# Substitutions in a nanobody against a cupin type-2 domain-containing protein

The target, a cupin type-2 domain-containing protein: MPLLNLADLADSLTATWKSRVLGEAGDCNIKVLKMDGQSSPAETHDYNEALIVISGALRLSVQGEEIAVAAGEMYLAPAGVPHAVAAGSHGVLVIVDPVGS

The starting nanobody, numbered sequentially along its chain: EVQLVESGGGLVQPGGSLRLSCAASGFTFDDGDYIHWVRRAPGKGEELVARILLIGGSTYYADSVKGRFTISADISKNTAYLQMNSLRVEDTAVYYCARVSGYYDFGSGRPTGVHWGQGTLVTVSS

A model of the two together, with the target as the first chain:
């Protein structure tokens, strides 16, 4: 069934900050995860990824600047630019990134 | 533990058909998993032949096999398949299946697990 409830799917996850593939569109995965308030070190990828907040807020640290991505907002993380999760995130995040990366 | 075993390889004449199987044990197929078929021909590198996302059944095929090969899965049998039709000498290779977990760590962007089978030889010769 192609209609998916993102909140329900996120609720079914057993861990925070571990995404589950829901499907693909073109060359990209569509994934869901649930967030908690933990922080993480910076990561850099060789591809762009979209970080779409469905509920709550994603707290990012990018090049020394903290960014809050609210529900209904998206941060398009550029290839080659480090980004880290800052403390205080919560809610549901959708990620769009390349298949097979 | 996840174990994948390929079968169905063998010798076939050009224009013939084979069906490869990839049987999983130690897990049930998860909707979010991908199954890959990869081949390695003598003296060549690895080529991704086909891929299926088990949720929704979205597929990818290499241009070299498009229209001739079909990837599928039967979840009730924990088995994926590669139907190979109109076989050519160039299809001669060891064929491997792989399971790629649909769960990804956020920071690394990598799947939490990848498992490979041992391979099955396909020889296409007159």
């Amino acid at each position: 069934m192609p209609l998916l409830n993102l909140a329900d799917l996120a609720d079914s996850l057993t861990a925070t900050w571990k995404s589950r593939v829901l499907g693909e569109a073109g060359d990209c995965n569509i994934k869901v995860l649930k967030m908690d308030g933990q922080s993480s070190p910076a990561e850099t990828h060789d591809y762009n990824e979209a970080l779409i907040v469905i509920s709550g807020a994603l707290r990012l640290s990018v090049q020394g600047e903290e960014i809050a991505v609210a529900a209904g907002e998206m941060y398009l993380a550029p290839a080659g630019v480090p980004h880290a999760v800052a403390a205080g995130s919560h809610g549901v995040l959708v990620i769009v990134d390349p298949v097979g990366s | 533990e996840v174990q994948l075993v390929e079968s169905g390889g063998g010798l076939v004449q050009p224009g013939g058909s084979l069906r490869l199987s990839c049987a999983a044990s130690g897990f049930t197929f998860d909707d979010g998993d991908y199954i890959h078929w990869v081949r390695r021909a003598p003296g060549k590198g690895e080529e991704l032949v086909a891929r299926i996302l088990l949720i929704g059944g979205s597929t990818y095929y290499a241009d070299s096999v498009k229209g001739r090969f079909t990837i599928s899965a039967d979840i009730s049998k924990n088995t994926a398949y590669l139907q190979m039709n109109s076989l050519r000498v160039e299809d001669t290779a060891v064929y491997y299946c792989a399971r790629v977990s649909g769960y990804y760590d956020f920071g690394s962007g990598r799947p939490t697990g990848v498992h490979w089978g041992q391979g099955t030889l396909v020889t296409v010769s007159s």

Nothing here was measured: all structures and effects on binding are computed predictions.

## G102E

G102E sends predicted binding sharply downward. In the parent sequence, binder G102 lies in CDR3 and forms a backbone hydrogen bond with the backbone of V21, on a target strand. The mutant cannot be placed reliably on the target. Such a close approach may leave no room for a large side chain, so glycine stays.

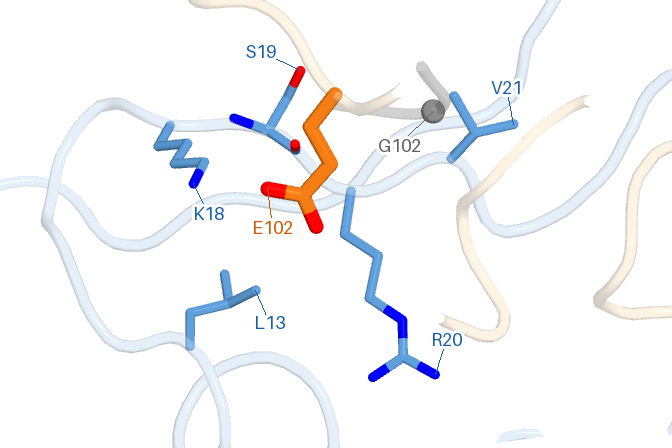
G102E near target K18, S19, R20 and V21, with the old residue in gray, the new in orange and target residues in blue. Here and below, any dashes link polar atoms that lie close in one sampled model; the text counts only contacts that most of the models share.

## Y103V/D105Y/S108T

The Y103V/D105Y/S108T mutant is predicted to bind far worse. In the parent's CDR3, Y103 rests against target R20, D105 grazes target W17 and K18, and S108 brushes target E43 and H45. No dependable binding arrangement emerges for the mutant. Losing an aromatic ring beside arginine could be costly, but the three effects cannot be separated here.

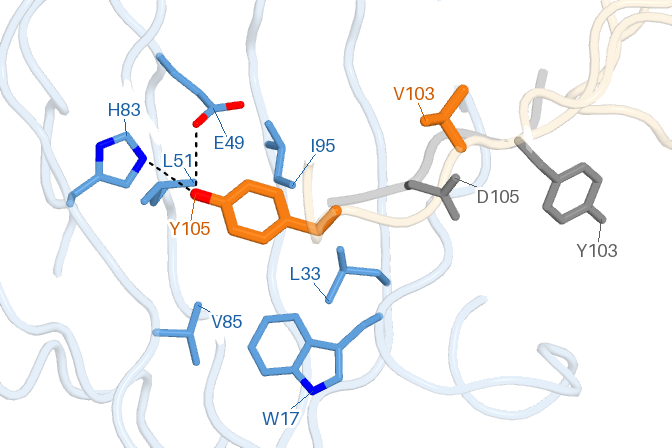
D105Y and Y103V, with target residues including W17, L33, L51 and I95.

## G102W/G107K/S108M

Predicted binding after G102W/G107K/S108M is greatly reduced. Binder G102 pairs with the target backbone at V21, while its CDR3 neighbors G107 and S108 only skim target E43 and H45. The mutant's position is uncertain. Tryptophan may crowd the strand, as suspected for glutamate, though the other substitutions could contribute.

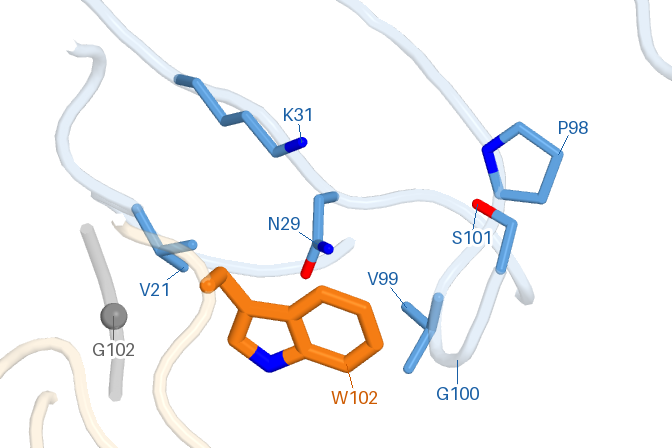
G102W, with the mutant laid onto the parent's pose, near target V21, N29, K31 and V99.

## D30T

With D30T present, modelled binding appears unaffected. Binder D30, in CDR1, makes only glancing contact with target R20, and threonine makes no lasting contact. The negative charge seems too peripheral to matter, and the parent sequence is kept.

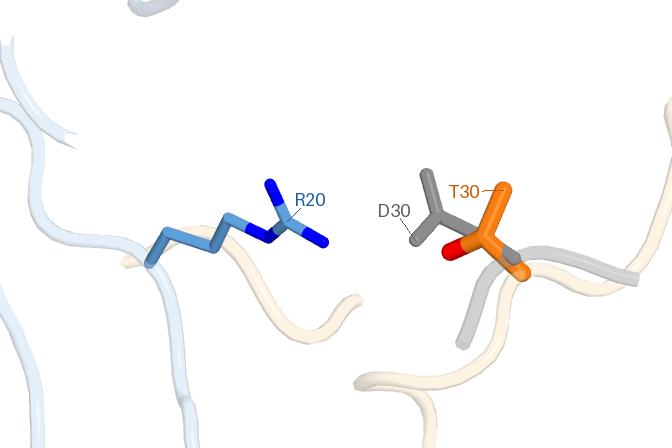
D30T beside target R20.

## Y34P

Relative to the parent sequence, Y34P is predicted to be highly detrimental. Binder Y34, in CDR1, hydrogen-bonds to target E24 and N29 and lies against E24 and V99. The mutant finds no convincing fit. Proline has neither tyrosine's reach nor its hydroxyl, and it may also distort the local backbone.

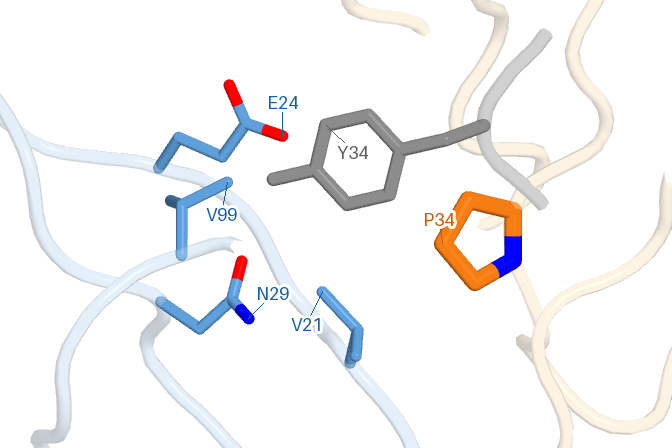
Y34P with target V21, E24, N29 and V99.

## L53Q

L53Q moves predicted binding downward. Binder L53, in CDR2, covers target V21 and G23, a patch well suited to a nonpolar side chain. The mutant complex is too uncertain to read contacts from, but a polar amide is plausibly a poorer match for this surface. Leucine stays.

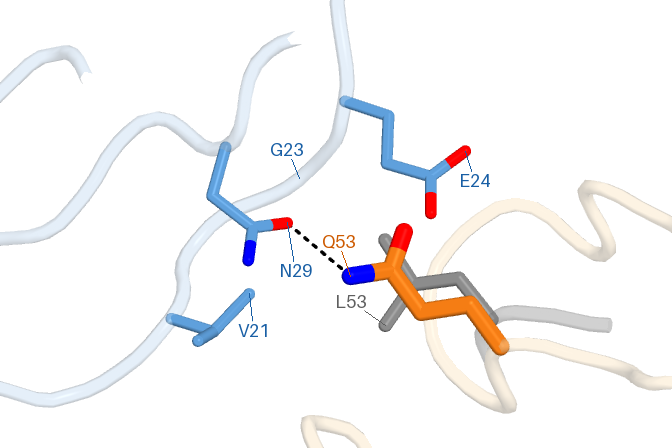
L53Q with target V21, G23, E24 and N29.

## Y34R/D105Y/S108T

The Y34R/D105Y/S108T mutant is predicted to bind far better, and it becomes the parent sequence. In CDR1, R34 preserves the packing against target E24 and V99 and the hydrogen bond to target N29. Where tyrosine hydrogen-bonded to E24, arginine forms a salt bridge, while binder R51 gives up its own bridge to that glutamate.

In CDR3, Y105 settles against target K18, which aspartate only grazed, and T108 remains at the fringe of target E43 and H45. The new charge pairing is an attractive explanation, but this mutant alone cannot assign the credit.

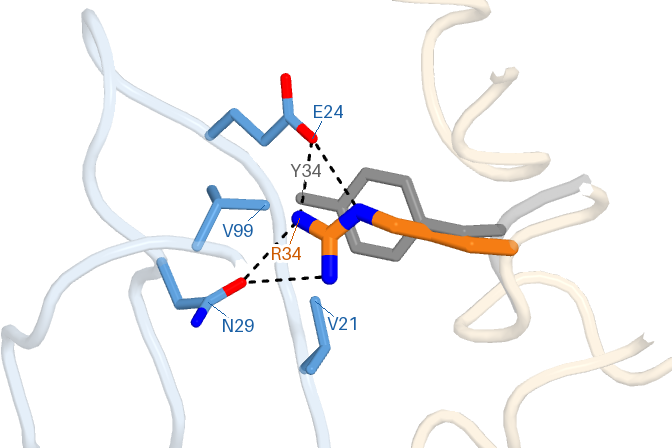
Y34R with target V21, E24, N29 and V99.

## F106W

Predicted binding after F106W is essentially unchanged. Binder F106, in CDR3, bonds backbone to backbone with target W17 and occupies a hydrophobic pocket lined by W17, L33, L51, V85 and I95. Tryptophan keeps these contacts and adds a hydrogen bond to target S40, while binder S58 gains packing against target E24. Either ring seems to fit, but the extra contacts bring no evident benefit, so phenylalanine stays.

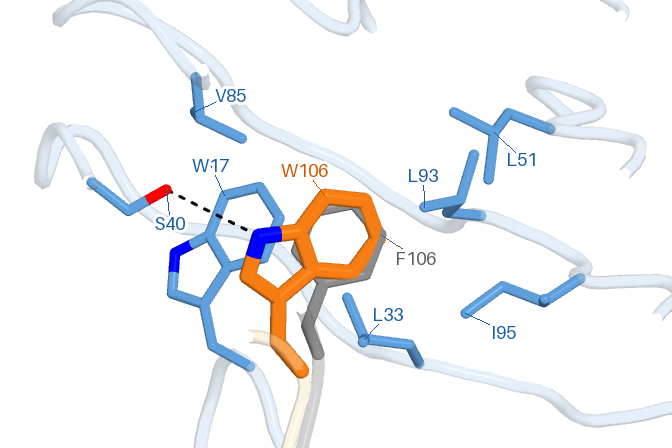
F106W among target W17, L33, S40, L51, V85, L93 and I95.

## Y105W

In the presence of Y105W, computed binding appears about the same. Both rings lie against target K18 from this CDR3 position, and binder Y103 now reaches that lysine too. A larger aromatic surface apparently offers little here, and the parent sequence keeps tyrosine.

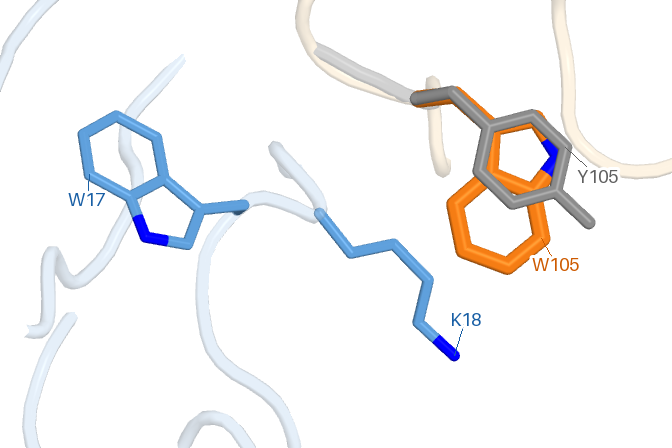
Y105W beside target W17 and K18.

## G109K

G109K is expected to weaken binding relative to the parent sequence. Binder G109, in CDR3, lightly brushes target Y47 and S101, whereas lysine packs against Y47. Elsewhere, binder F106 gains contact with target L93, and binder G107 loses a backbone hydrogen bond to target H45. These mixed changes do not clearly explain the decline; the loop may need glycine's flexibility.

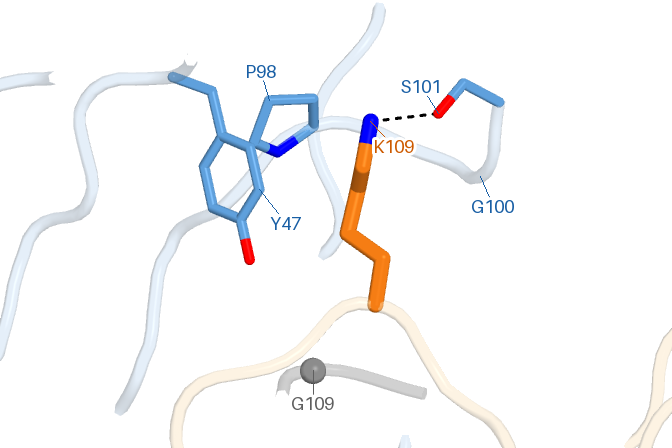
G109K with target Y47, P98, G100 and S101.

## G32A

G32A moves predicted binding upward and joins the parent sequence. Binder G32, in CDR1, scarcely reaches target V21. Alanine instead rests against target R20, and binder Y103 gains a hydrogen bond to the same arginine. The added methyl group may fill a small gap and help steady the residues around R20.

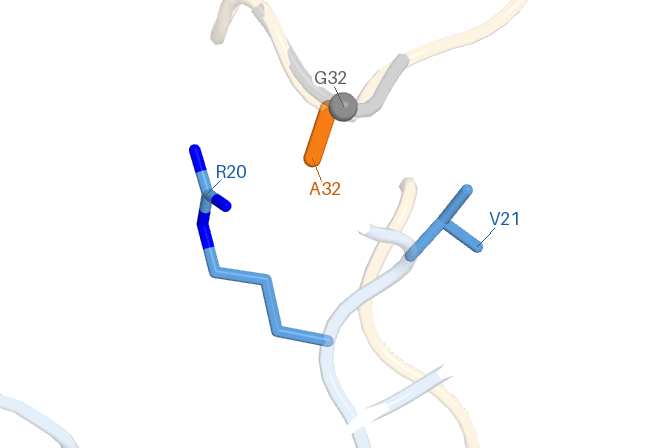
G32A beside target R20 and V21.

## R34Q

The R34Q mutant is predicted to bind far worse. Binder R34 supplies a salt bridge to target E24, a hydrogen bond to N29 and packing against E24 and V99. Glutamine, shorter and uncharged, retains only faint contact with E24 and N29. Polarity alone thus seems insufficient: this position probably needs reach and bulk, which tyrosine also has, and may profit from a positive charge.

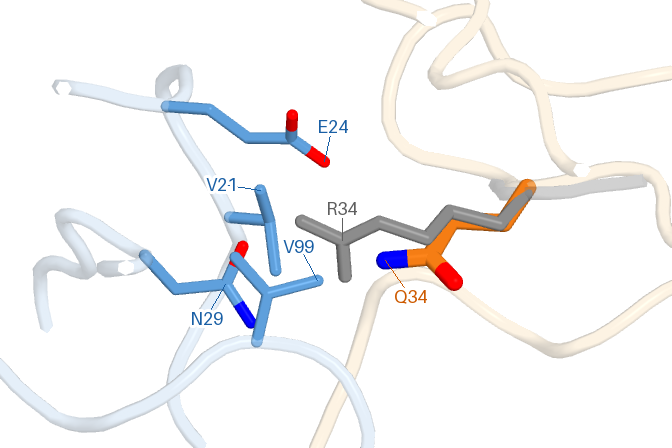
R34Q with target V21, E24, N29 and V99.

## Y103F

Computed binding after Y103F is about level with the parent's. Removing the hydroxyl from this CDR3 residue removes its hydrogen bond to target R20, while the ring stays against the arginine. That bond therefore looks dispensable, and is unlikely to be the main reason G32A helps. Tyrosine is retained.

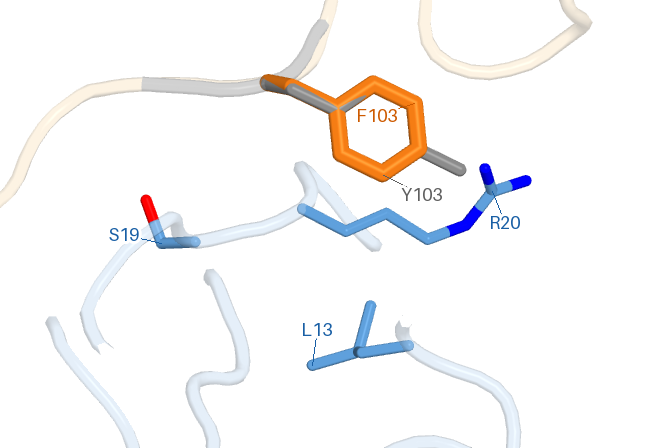
Y103F with target L13, S19 and R20.

## Y103F/F106I/G107K

With Y103F/F106I/G107K in CDR3, modelled binding appears diminished. Binder F103 again keeps its packing on target R20 without the hydrogen bond. Binder I106 holds its backbone bond and packing with target W17 but loses L33, L51, V85 and I95. Binder K107 gives up glycine's backbone bond to target H45 and merely skims E43.

Since Y103F alone is neutral, suspicion falls on the other two. An underfilled pocket is a plausible cause, though G107K may share the blame.

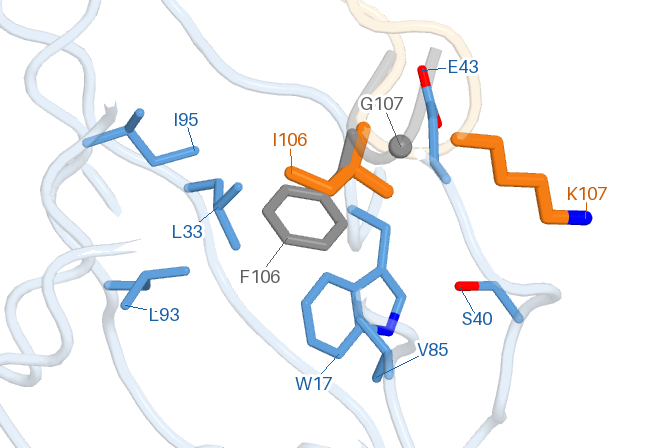
F106I and G107K with target residues including W17, L33, E43, V85 and I95.

## Y104T

Compared with the parent sequence, Y104T is predicted to be severely detrimental. Binder Y104, in CDR3, pairs with the backbone of target S19 and lays its ring against target V21 and K31. Threonine keeps the pairing and adds hydrogen bonds to S19 and K31, but the packing disappears. Polar contacts must compete with water, and here they apparently cannot replace the nonpolar surface that the ring covers.

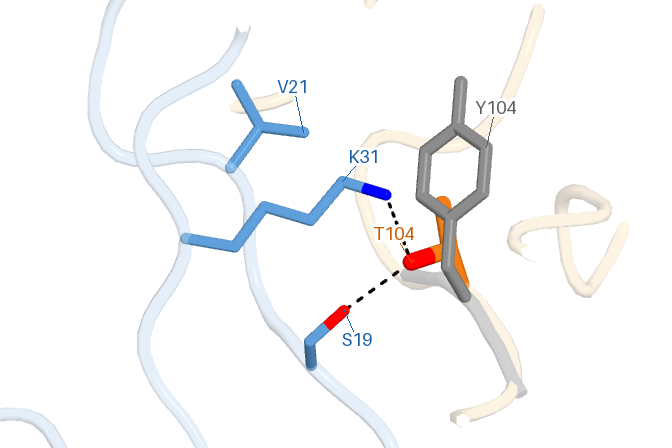
Y104T with target S19, V21 and K31.

## A32T

For A32T, the predicted direction of binding is downward. Threonine still contacts target R20 from CDR1, but that arginine loses its salt bridge with binder D31 and its hydrogen bond with binder Y103. A branched side chain may disturb an arrangement that a methyl group supports. Given the Y103F result, the salt bridge is probably the more significant loss.

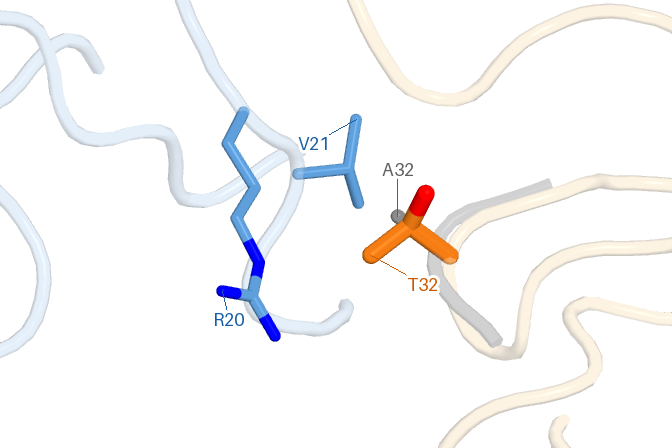
A32T beside target R20 and V21.

## Y105D

The Y105D mutant is predicted to bind about as well as the parent sequence, which keeps Y105. Restoring the original aspartate reduces packing on target K18 to slight contact with W17 and K18, and binder G107 loses its backbone bond to target H45. Neither interaction seems essential. By inference, the large gain from Y34R/D105Y/S108T owes more to Y34R, although S108T is not tested alone.

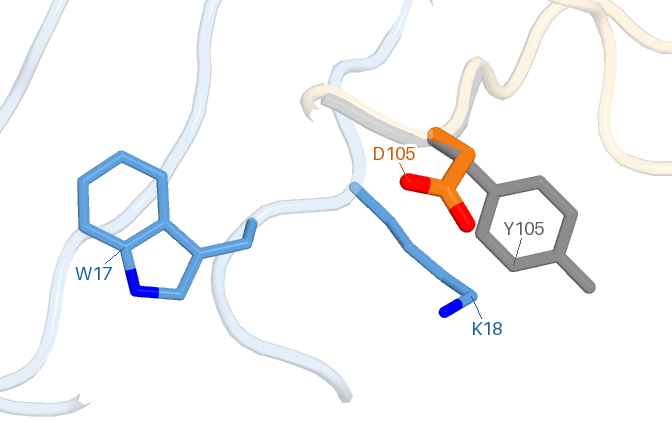
Y105D beside target W17 and K18.

## L53H

Predicted binding after L53H is much reduced. In the current parent, binder L53 spans target V21, G23 and E24, whereas histidine contacts only V21. Together with L53Q, this suggests that the site prefers leucine's nonpolar, branched shape to a more polar group.

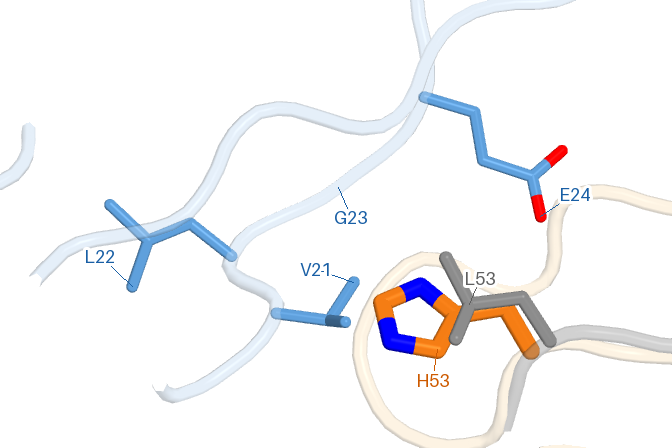
L53H with target V21, L22, G23 and E24.

## R34L/G102D/Y104K

In the presence of R34L/G102D/Y104K, modelled binding appears greatly diminished, and no trustworthy complex emerges. Leucine cannot reproduce binder R34's bonds to target E24 and N29. Aspartate adds bulk and charge where binder G102 meets target V21, and lysine replaces binder Y104's ring with a positive charge near target K31. Each could hurt, but their shares are unknown.

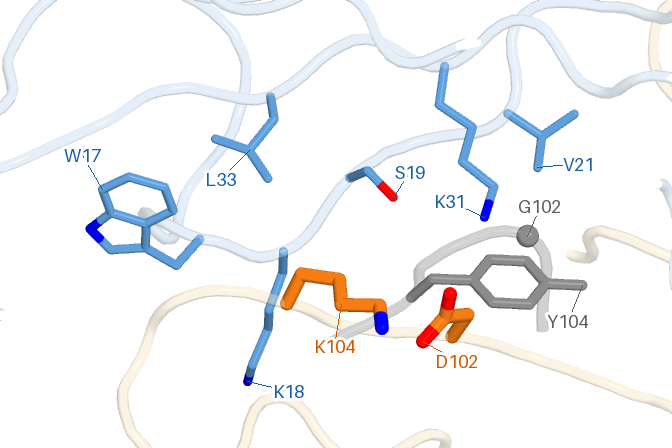
Y104K and G102D, with the mutant laid onto the parent's pose, near target K18, S19, V21 and K31.

## G32A/Y34R/D105Y/S108T and what the target wants

The best design overall carries G32A/Y34R/D105Y/S108T. It is predicted to bind far better than the starting nanobody, with a confidently modelled interface.

Its sequence: EVQLVESGGGLVQPGGSLRLSCAASGFTFDDADRIHWVRRAPGKGEELVARILLIGGSTYYADSVKGRFTISADISKNTAYLQMNSLRVEDTAVYYCARVSGYYYFGTGRPTGVHWGQGTLVTVSS

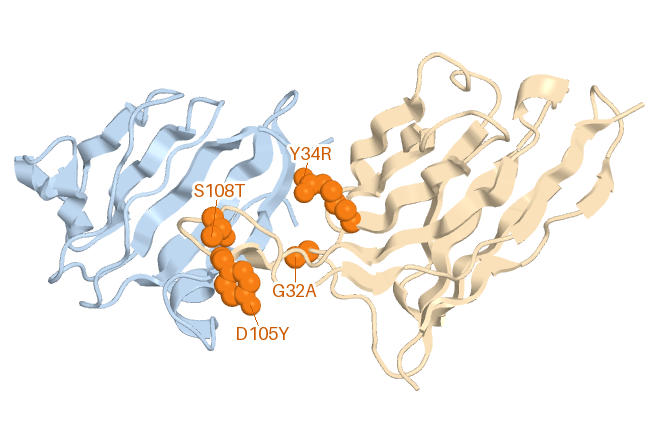
The whole final complex, with the target in pale blue, the binder in pale orange and side chains that differ from the start as orange spheres.

The predictions favor a binder whose CDR3 runs along the target backbone, pairing binder positions 102, 104 and 106 with target V21, S19 and W17. They favor glycine at 102, an aromatic ring at 104 to cover target V21 and K31, and phenylalanine or tryptophan at 106 to fill the hydrophobic pocket.

Around this core, the preferred binder has arginine at 34 to meet target E24 and N29, and nonpolar leucine at 53 over target V21 and G23. Beside target R20, alanine at binder position 32 fares better than either glycine or threonine, accompanied by the D31 salt bridge and either tyrosine or phenylalanine at 103. Binder positions 30 and 105 tolerate the alternatives tried.

The predictions argue against large or charged residues at binder position 102, proline or glutamine at 34, polar replacements at 53 and lysine at 109. They also discourage trading the aromatic packing at 104 for extra hydrogen bonds.